# Editing a minibinder against anthranilate phosphoribosyltransferase

The target is anthranilate phosphoribosyltransferase from Actinomycetes.

Target sequence: MTGQETASDTPRKRWADILSALTDRRDLTGVDTEWAMGEVMRGAADDARLGGLLVGLRPKGESVAELDGLVRAMDAHAVRVRADGPLLDIVGTGGDMARTVNISTVPAIVAAAAGARIVKHGHRSASSACGSADLLEELDVVIDLPPVTVPRVLAEGGTASCFAPVFHPAMRHASSVRRQLGVPTTFNVLGPLTNPAAPDAAAIGVADARMAPIIAGVRARRNRSALVFRGDDGLDEPTVTERLGAAMTRAARAVDSGDAAELLGRWARVTAKPAESAASSAG

Starting binder sequence: MPKFEVFIATNTEDGVTIQEVNVSNDKKDLEKLAEILEKAAEESKHNSELMEIMLEILLLLLVV

Structure prediction before any mutation:
Amino acid sequence: MTGQETASDTPRKRWADILSALTDRRDLTGVDTEWAMGEVMRGAADDARLGGLLVGLRPKGESVAELDGLVRAMDAHAVRVRADGPLLDIVGTGGDMARTVNISTVPAIVAAAAGARIVKHGHRSASSACGSADLLEELDVVIDLPPVTVPRVLAEGGTASCFAPVFHPAMRHASSVRRQLGVPTTFNVLGPLTNPAAPDAAAIGVADARMAPIIAGVRARRNRSALVFRGDDGLDEPTVTERLGAAMTRAARAVDSGDAAELLGRWARVTAKPAESAASSAG
Amino acid sequence: MPKFEVFIATNTEDGVTIQEVNVSNDKKDLEKLAEILEKAAEESKHNSELMEIMLEILLLLLVV
């Protein structure tokens, strides 16, 4: 069988076509990026091809279709989570020395204390910058729990986090190349788009203004809502419609009452408990 | 002083819309954003409760 394949059917030919398109600054299809990412996720892409893909996509400029293909391949290899909805994520893309990550963690805790069903998705930093998982661990939240625990942690602790290496183990095949490249690439924006809980809506902070409409487009193609933003620190003078006023009041009550601090403490305690079988809690 | 570029992806019965709003410390900008989000909630396949949660998150990010 293997001796009967033509050159056009081989991964070598397909990779050559993909890399040739990138060197010519031609957009790939979502089918092409899905295939290439599938090769990465299976450990079938050598370092040269993965490096070429990563370096070729960014200077060309990523399309919605290209990013969507990468996301589909990641999702196909992910450990999935089922939890009662509607679910919400608050997240940053990283790459701005953790500014987008840092500004997402406190608001996520406050929003959860105000009643939102937040399931975060995050990673530890590979550099000295603080990642979202790093910050949560400093707050005594156990991050690298088994996937089966996420619904219990959400129900009992009020919020939950999916640690990306646990839910996307196939991404290990890209780790060495990404570390060797040492620069931001297209893969740096995939985390916010691949939350294994498949949140119905996400607030996504981005460091690169060019990526904001692309990320919004990928969320839209997958029939999910998003607020994708890039900006600085707060506002000098808040003003509102009646609806915004009610939302601000609810958030302020969560902070002023101590509910946010109490939720964080409860979350940390729930994640510190050993995982128990569901049979022991059934009754 | 602080400014945000906000992109809102809404899946409506007539198709997908992506809207851009620049938000500053101007009351008019925030009122426009709220009107855009309220209209998006009415047209969305998502219920208005989910869009209200999205508004809360945006306000928290702008305040923090």

All structures and binding effects described here are computed, and none has been tested by experiment.

## A9V

What happens when alanine becomes valine in the binder's first strand?

A9V ranks far higher than the start and becomes the running best. Alanine touches target A226 and shares a backbone hydrogen bond with it. Valine keeps both interactions and also reaches A216, R219 and A220 on a target helix, so its extra methyl groups probably fill space between that helix and the strand. Elsewhere, binder F4 meets target L235, and binder N47 gains a hydrogen bond to target S225.

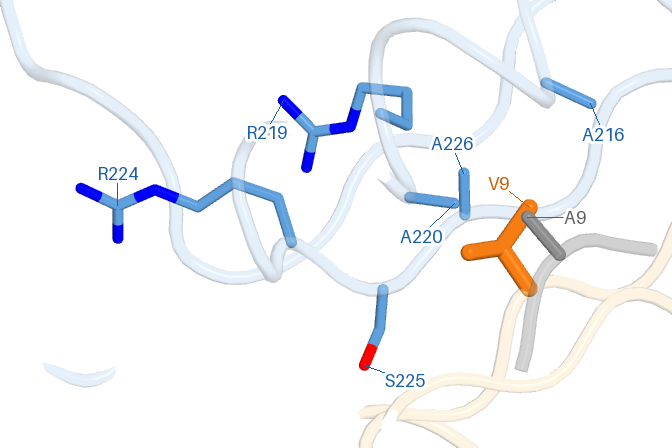
A9V is shown near target A216, R219, A220 and A226, with the old side chain gray, the new one orange and target residues blue. Dashes in these pictures mark polar contacts in a single prediction; only those that persist from model to model count as bonds in the text.

## F7Y and E31Y

How do tyrosines fare in the binder's first strand and first helix?

The predicted effect of F7Y with E31Y is negative, and neither is kept. Like phenylalanine, Y7 lies against target A212, P213 and A216 and pairs with the backbone of V228. Binder Y31 reaches target T241, where glutamate had no consistent partner. The Y7 hydroxyl may suit its nonpolar surroundings poorly, but either edit could be responsible.

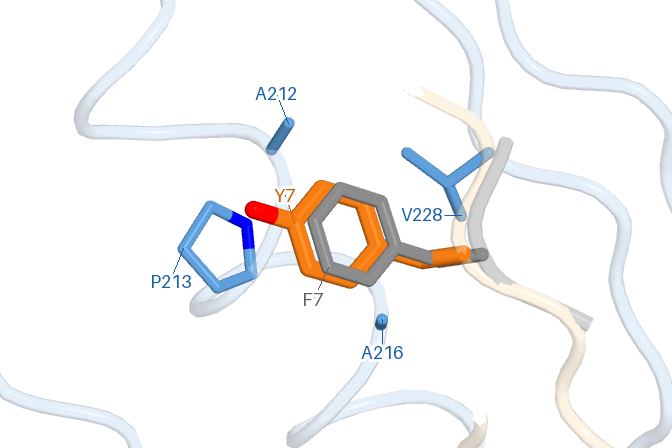
F7Y is shown beside target A212, P213, A216 and V228.

## P2R and L59M

What comes of arginine near the binder's N-terminus and methionine in its second helix?

P2R with L59M is predicted to be neutral, so the running best stands. Proline touches target D233, while arginine forms a salt bridge with it and also meets L235. Binder position 59 trades a glancing contact with target A247 for packing against L244 and M248. Losses may offset these gains: binder N47 gives up its bond to target S225, and binder M54 leaves target A202.

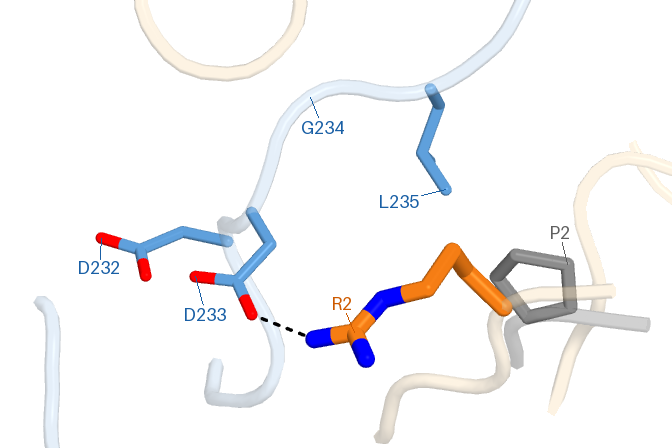
P2R appears with target D232, D233, G234 and L235.

## K3S and V16L

What if a side chain shrinks in the binder's first strand and another grows in its second?

K3S with V16L ranks lower and is dropped. K3 shares a backbone hydrogen bond with target D232, whereas serine only grazes R230, G231 and D232. Binder L16 meets the same target residues as valine, A220 and N223. Binder P2 and F4 also lose contact with target D233 and L235, respectively, which suggests that the start of the strand loosens, though the edits' effects cannot be separated.

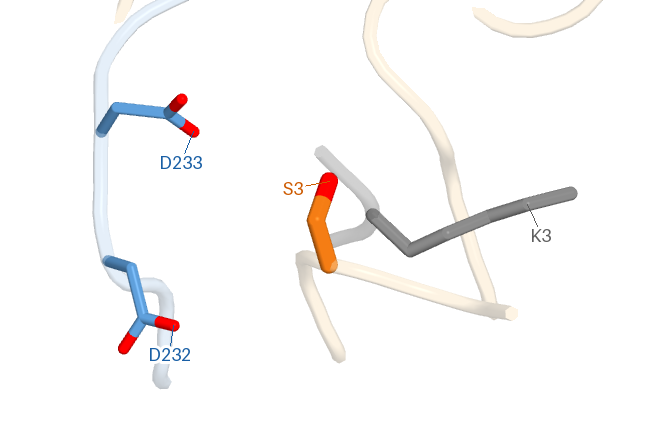
K3S is drawn next to target D232 and D233.

## M54L

How does leucine compare with methionine in the binder's second helix?

M54L is predicted to destabilize the complex, so methionine stays. It spreads across target strand residues L88, A201, A202, A226 and L227. Leucine gains A203 but loses A201 and A226, and binder P2 parts from target D233. Both side chains are hydrophobic, so the difference probably lies in how their shapes fit this surface.

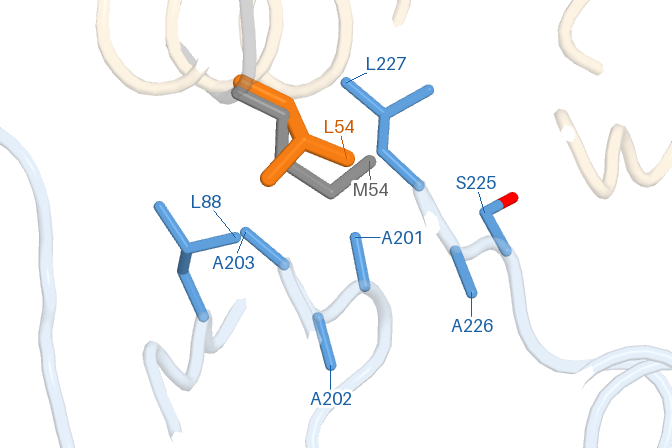
M54L is shown among target L88, A201 to A203, A226 and L227.

## I8D

What does an aspartate do in the binder's first strand?

I8D ranks far lower and is discarded. Isoleucine rests against target L227, between binder residues that pair with the target's backbone. With aspartate, the binder cannot be placed reliably, so there are no new contacts to interpret. A likely cause is the cost of putting a charge against leucine, together with aspartate's low tendency to form strands.

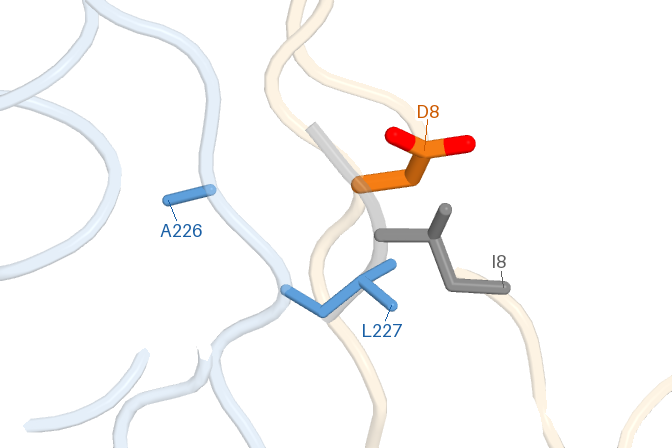
I8D is shown with target A226 and L227.

## L37W

How does tryptophan fare in place of leucine in the binder's first helix?

L37W is inferior by the score, and leucine is retained. Both side chains touch target L227, so the contacts do not explain the result. The bulky indole ring may be harder to accommodate there.

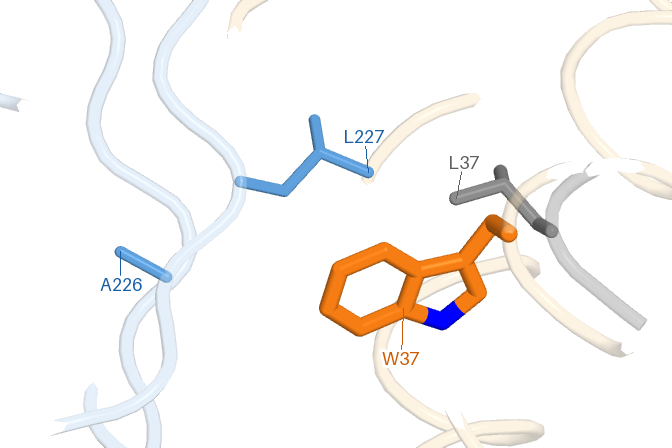
L37W appears beside target A226 and L227.

## L61I and V63S

What follows from placing isoleucine and serine at the end of the binder's second helix?

L61I with V63S is predicted to be beneficial, and both join A9V in the running best. Position 61 keeps target F229 and exchanges I103 for P107. Binder V63 has no lasting target contact, but S63 makes a hydrogen bond, involving backbone, with target R250. Binder P2 and F4 lose their contacts with target D233 and L235. The gain could come from the altered packing, the new bond or both.

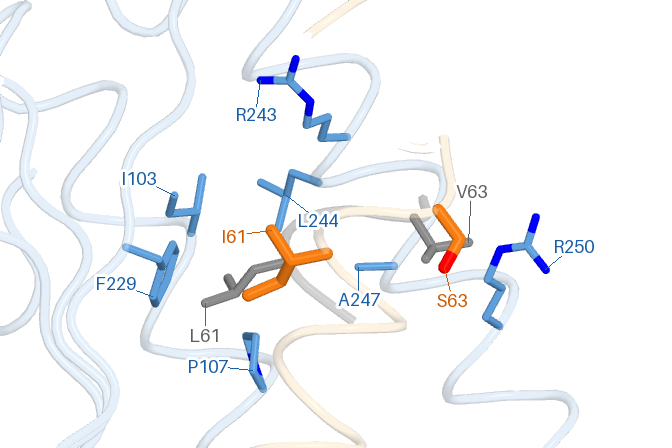
L61I and V63S are shown with target I103, P107, F229 and R250.

## L50S and M54I

What about serine and isoleucine earlier in the same helix?

L50S with M54I is predicted to be deleterious, leaving the running best unchanged. L50 lies against target P86 and A201, while serine only brushes P86 and L88. Binder I54 retains target L88, A201 and L227 but loses A202, A203 and A226. Reduced hydrophobic coverage is a plausible cause, although this step alone cannot assign it to either edit.

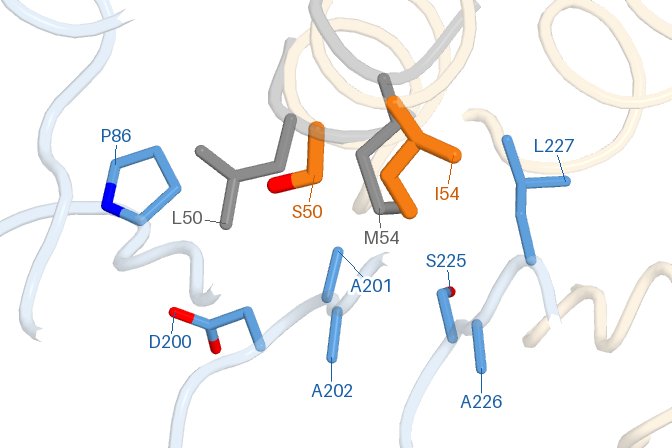
L50S and M54I are drawn near target P86, A201, A202, A226 and L227.

## S44D

What is the effect of an aspartate in the loop between the binder's helices?

S44D is predicted to stabilize the complex and enters the running best. Serine scarcely reaches target S225, whereas aspartate forms a hydrogen bond with it. Binder N47 now packs against that serine too, and binder I53 meets target A111. The longer side chain, a good hydrogen bond acceptor, may help seat the loop and the following helix.

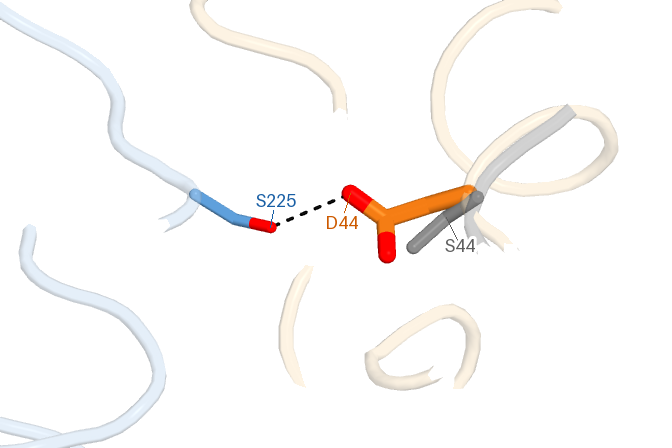
S44D is shown with target S225.

## E5Q

What happens when glutamate becomes glutamine in the binder's first strand?

E5Q ranks about level with the running best and is not adopted. Either residue pairs with target R230 through the backbone, an interaction that needs no side chain charge, which may explain the tolerance. Binder K3 gains packing and a hydrogen bond with target D232, without a net predicted benefit.

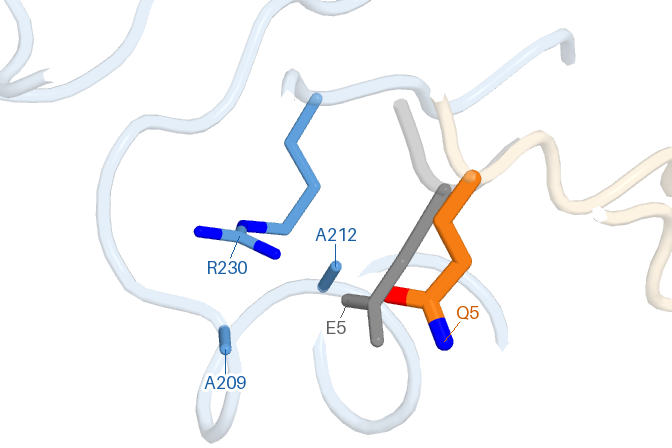
E5Q appears with target A209, A212 and R230.

## F7I and M51L

How do branched aliphatic side chains fare at binder positions 7 and 51?

F7I with M51L has a negative predicted effect, and both are set aside. I7 keeps phenylalanine's target partners, while L51 loses methionine's faint contacts with target S225 and L227. Binder V6 takes over from I8 against target L227, binder V9 loses target R219, and binder I18 loses target A216. Removing the ring may disturb packing along the strands, but M51L could also contribute.

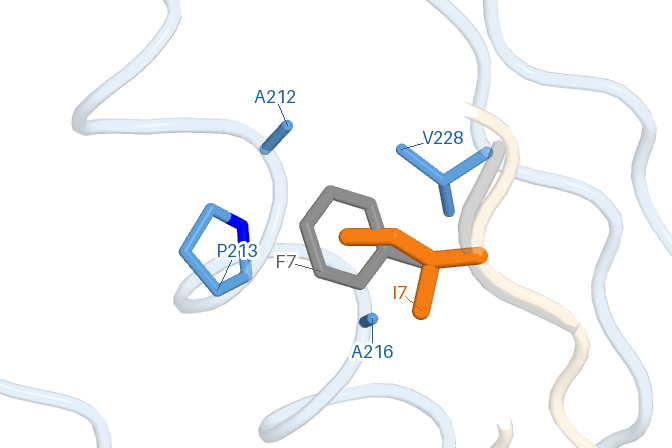
F7I is drawn against target A212, P213, A216 and V228.

## V64I

What does an extra carbon do at the binder's C-terminus?

V64I is predicted to be neutral, so valine remains. Both residues touch target R243 and A247, suggesting that the added bulk finds little more to cover. Elsewhere, binder I61 gains packing with target F229 as binder N47 loses it with target S225.

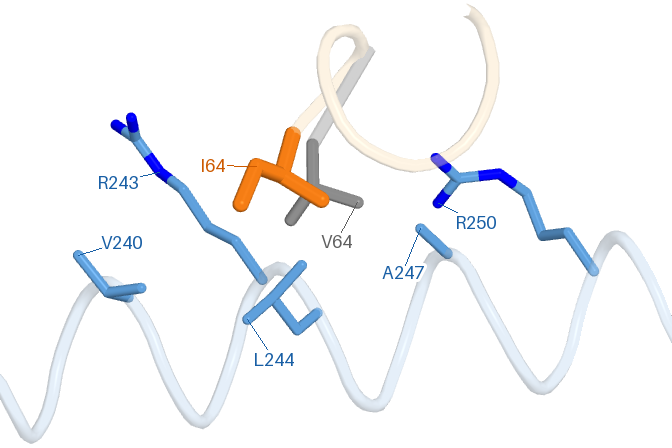
V64I is shown near target R243, L244, A247 and R250.

## L60M

How does methionine compare with leucine late in the binder's second helix?

L60M leaves the ranking essentially unchanged and is not carried forward. The side chain's contact moves from target A251 to A247, one helical turn away. Trading one small nonpolar partner for another is plausibly an even exchange.

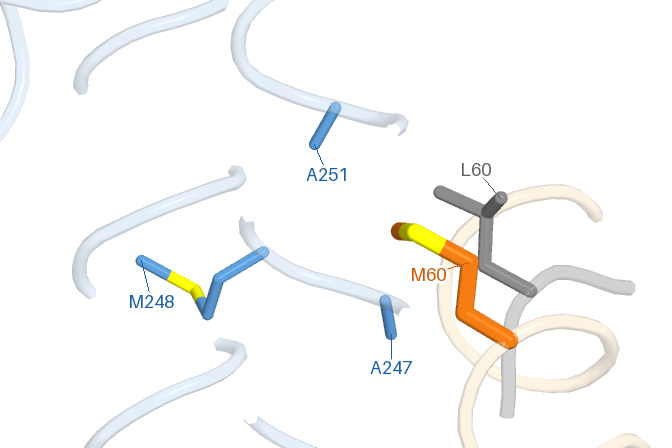
L60M appears alongside target A247, M248 and A251.

## M54I

What does isoleucine at binder position 54 do on its own?

M54I ranks about the same as the running best, which keeps methionine. Isoleucine holds target L88, A203 and L227, loses A201 and A202, and adds I90. That contact, which leucine did not make, may compensate for the losses. The result points toward L50S as the liability in the earlier pair, though S44D has since changed the background.

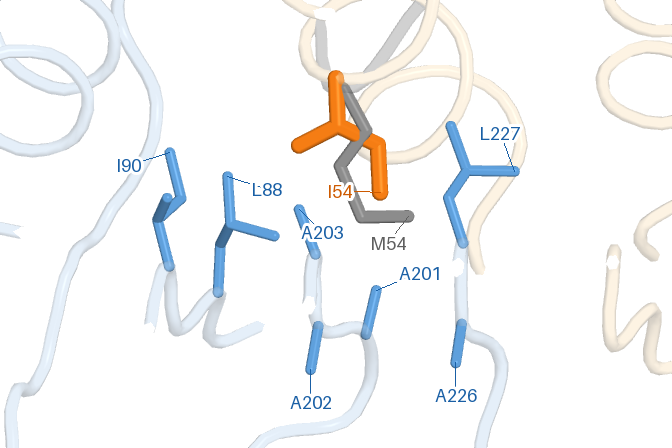
M54I is shown among target L88, I90, A201 to A203 and L227.

## P2K and L55G

What results from lysine near the binder's N-terminus and glycine in its second helix?

P2K with L55G is superior by the score and becomes the running best. Proline has no stable target contact by this step, while lysine lies against target R243, despite their like charges. Binder position 55 only skims target L227, before and after. New packing also joins binder K3 to target D232, binder F4 to target R243 and binder M51 to target S225. A small repositioning may outweigh the repulsion and glycine's usual cost in a helix, but neither edit can be credited alone.

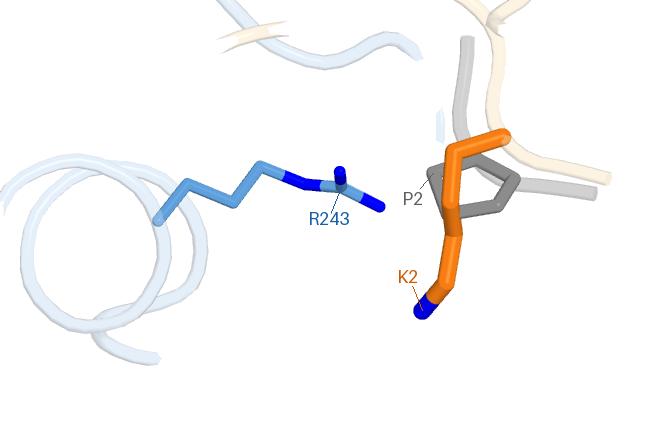
P2K is drawn beside target R243.

## N47R

What if asparagine becomes arginine in the loop between the binder's helices?

N47R ranks lower, so asparagine stays. It touches target D200 and S225, forming hydrogen bonds with S225 and the D200 backbone. Arginine makes a salt bridge with D200 but gives up those bonds, and binder L60 loses target A251. The charge pair seems a poor substitute for the compact amide's interactions.

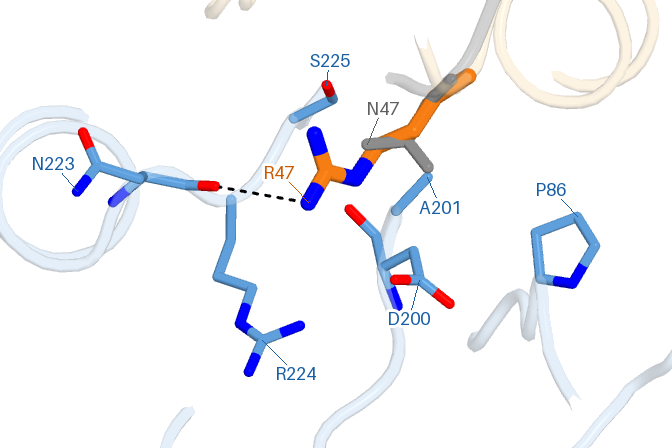
N47R is shown near target D200, N223, R224 and S225.

## The best design and what the predictions favor

The best design carries P2K, A9V, S44D, L55G, L61I and V63S. It ranks far higher than the start, and its interface is predicted with confidence.

Final binder sequence: MKKFEVFIVTNTEDGVTIQEVNVSNDKKDLEKLAEILEKAAEEDKHNSELMEIMGEILLLILSV

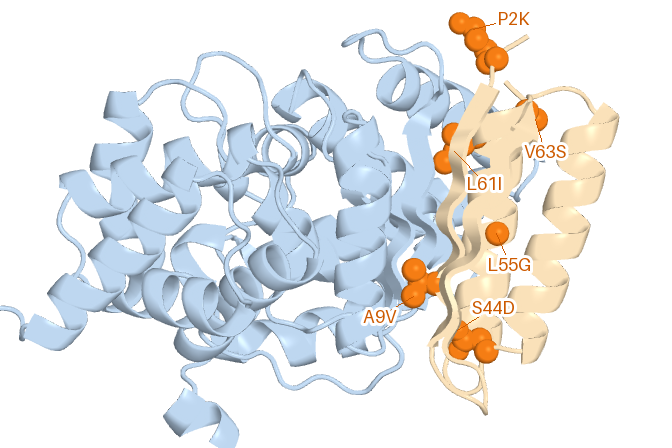
The final complex is shown with the target pale blue, the binder pale orange and side chains that differ from the start as orange spheres.

The predictions favor a binder strand whose positions 3, 5, 7 and 9 pair with the backbone of target D232, R230, V228 and A226. Valine at binder position 9 gives the clearest gain. Phenylalanine at 7 and isoleucine at 8 supply nonpolar packing, while position 5 accepts glutamate or glutamine.

On the binder's second helix, they favor hydrophobic residues facing the target: leucine at 50, methionine or isoleucine at 54, and leucine or methionine at 60. In the preceding loop, the short polar side chains of D44 and N47 suit target S225. The binder's I61 with S63, and K2 with G55, are supported only as pairs.

The predictions argue most strongly against aspartate at binder position 8, and also against tryptophan at 37, arginine at 47 and leucine at 54. Replacing F7, or shortening K3 or L50 to serine, looks unfavorable too, though that evidence comes from paired edits.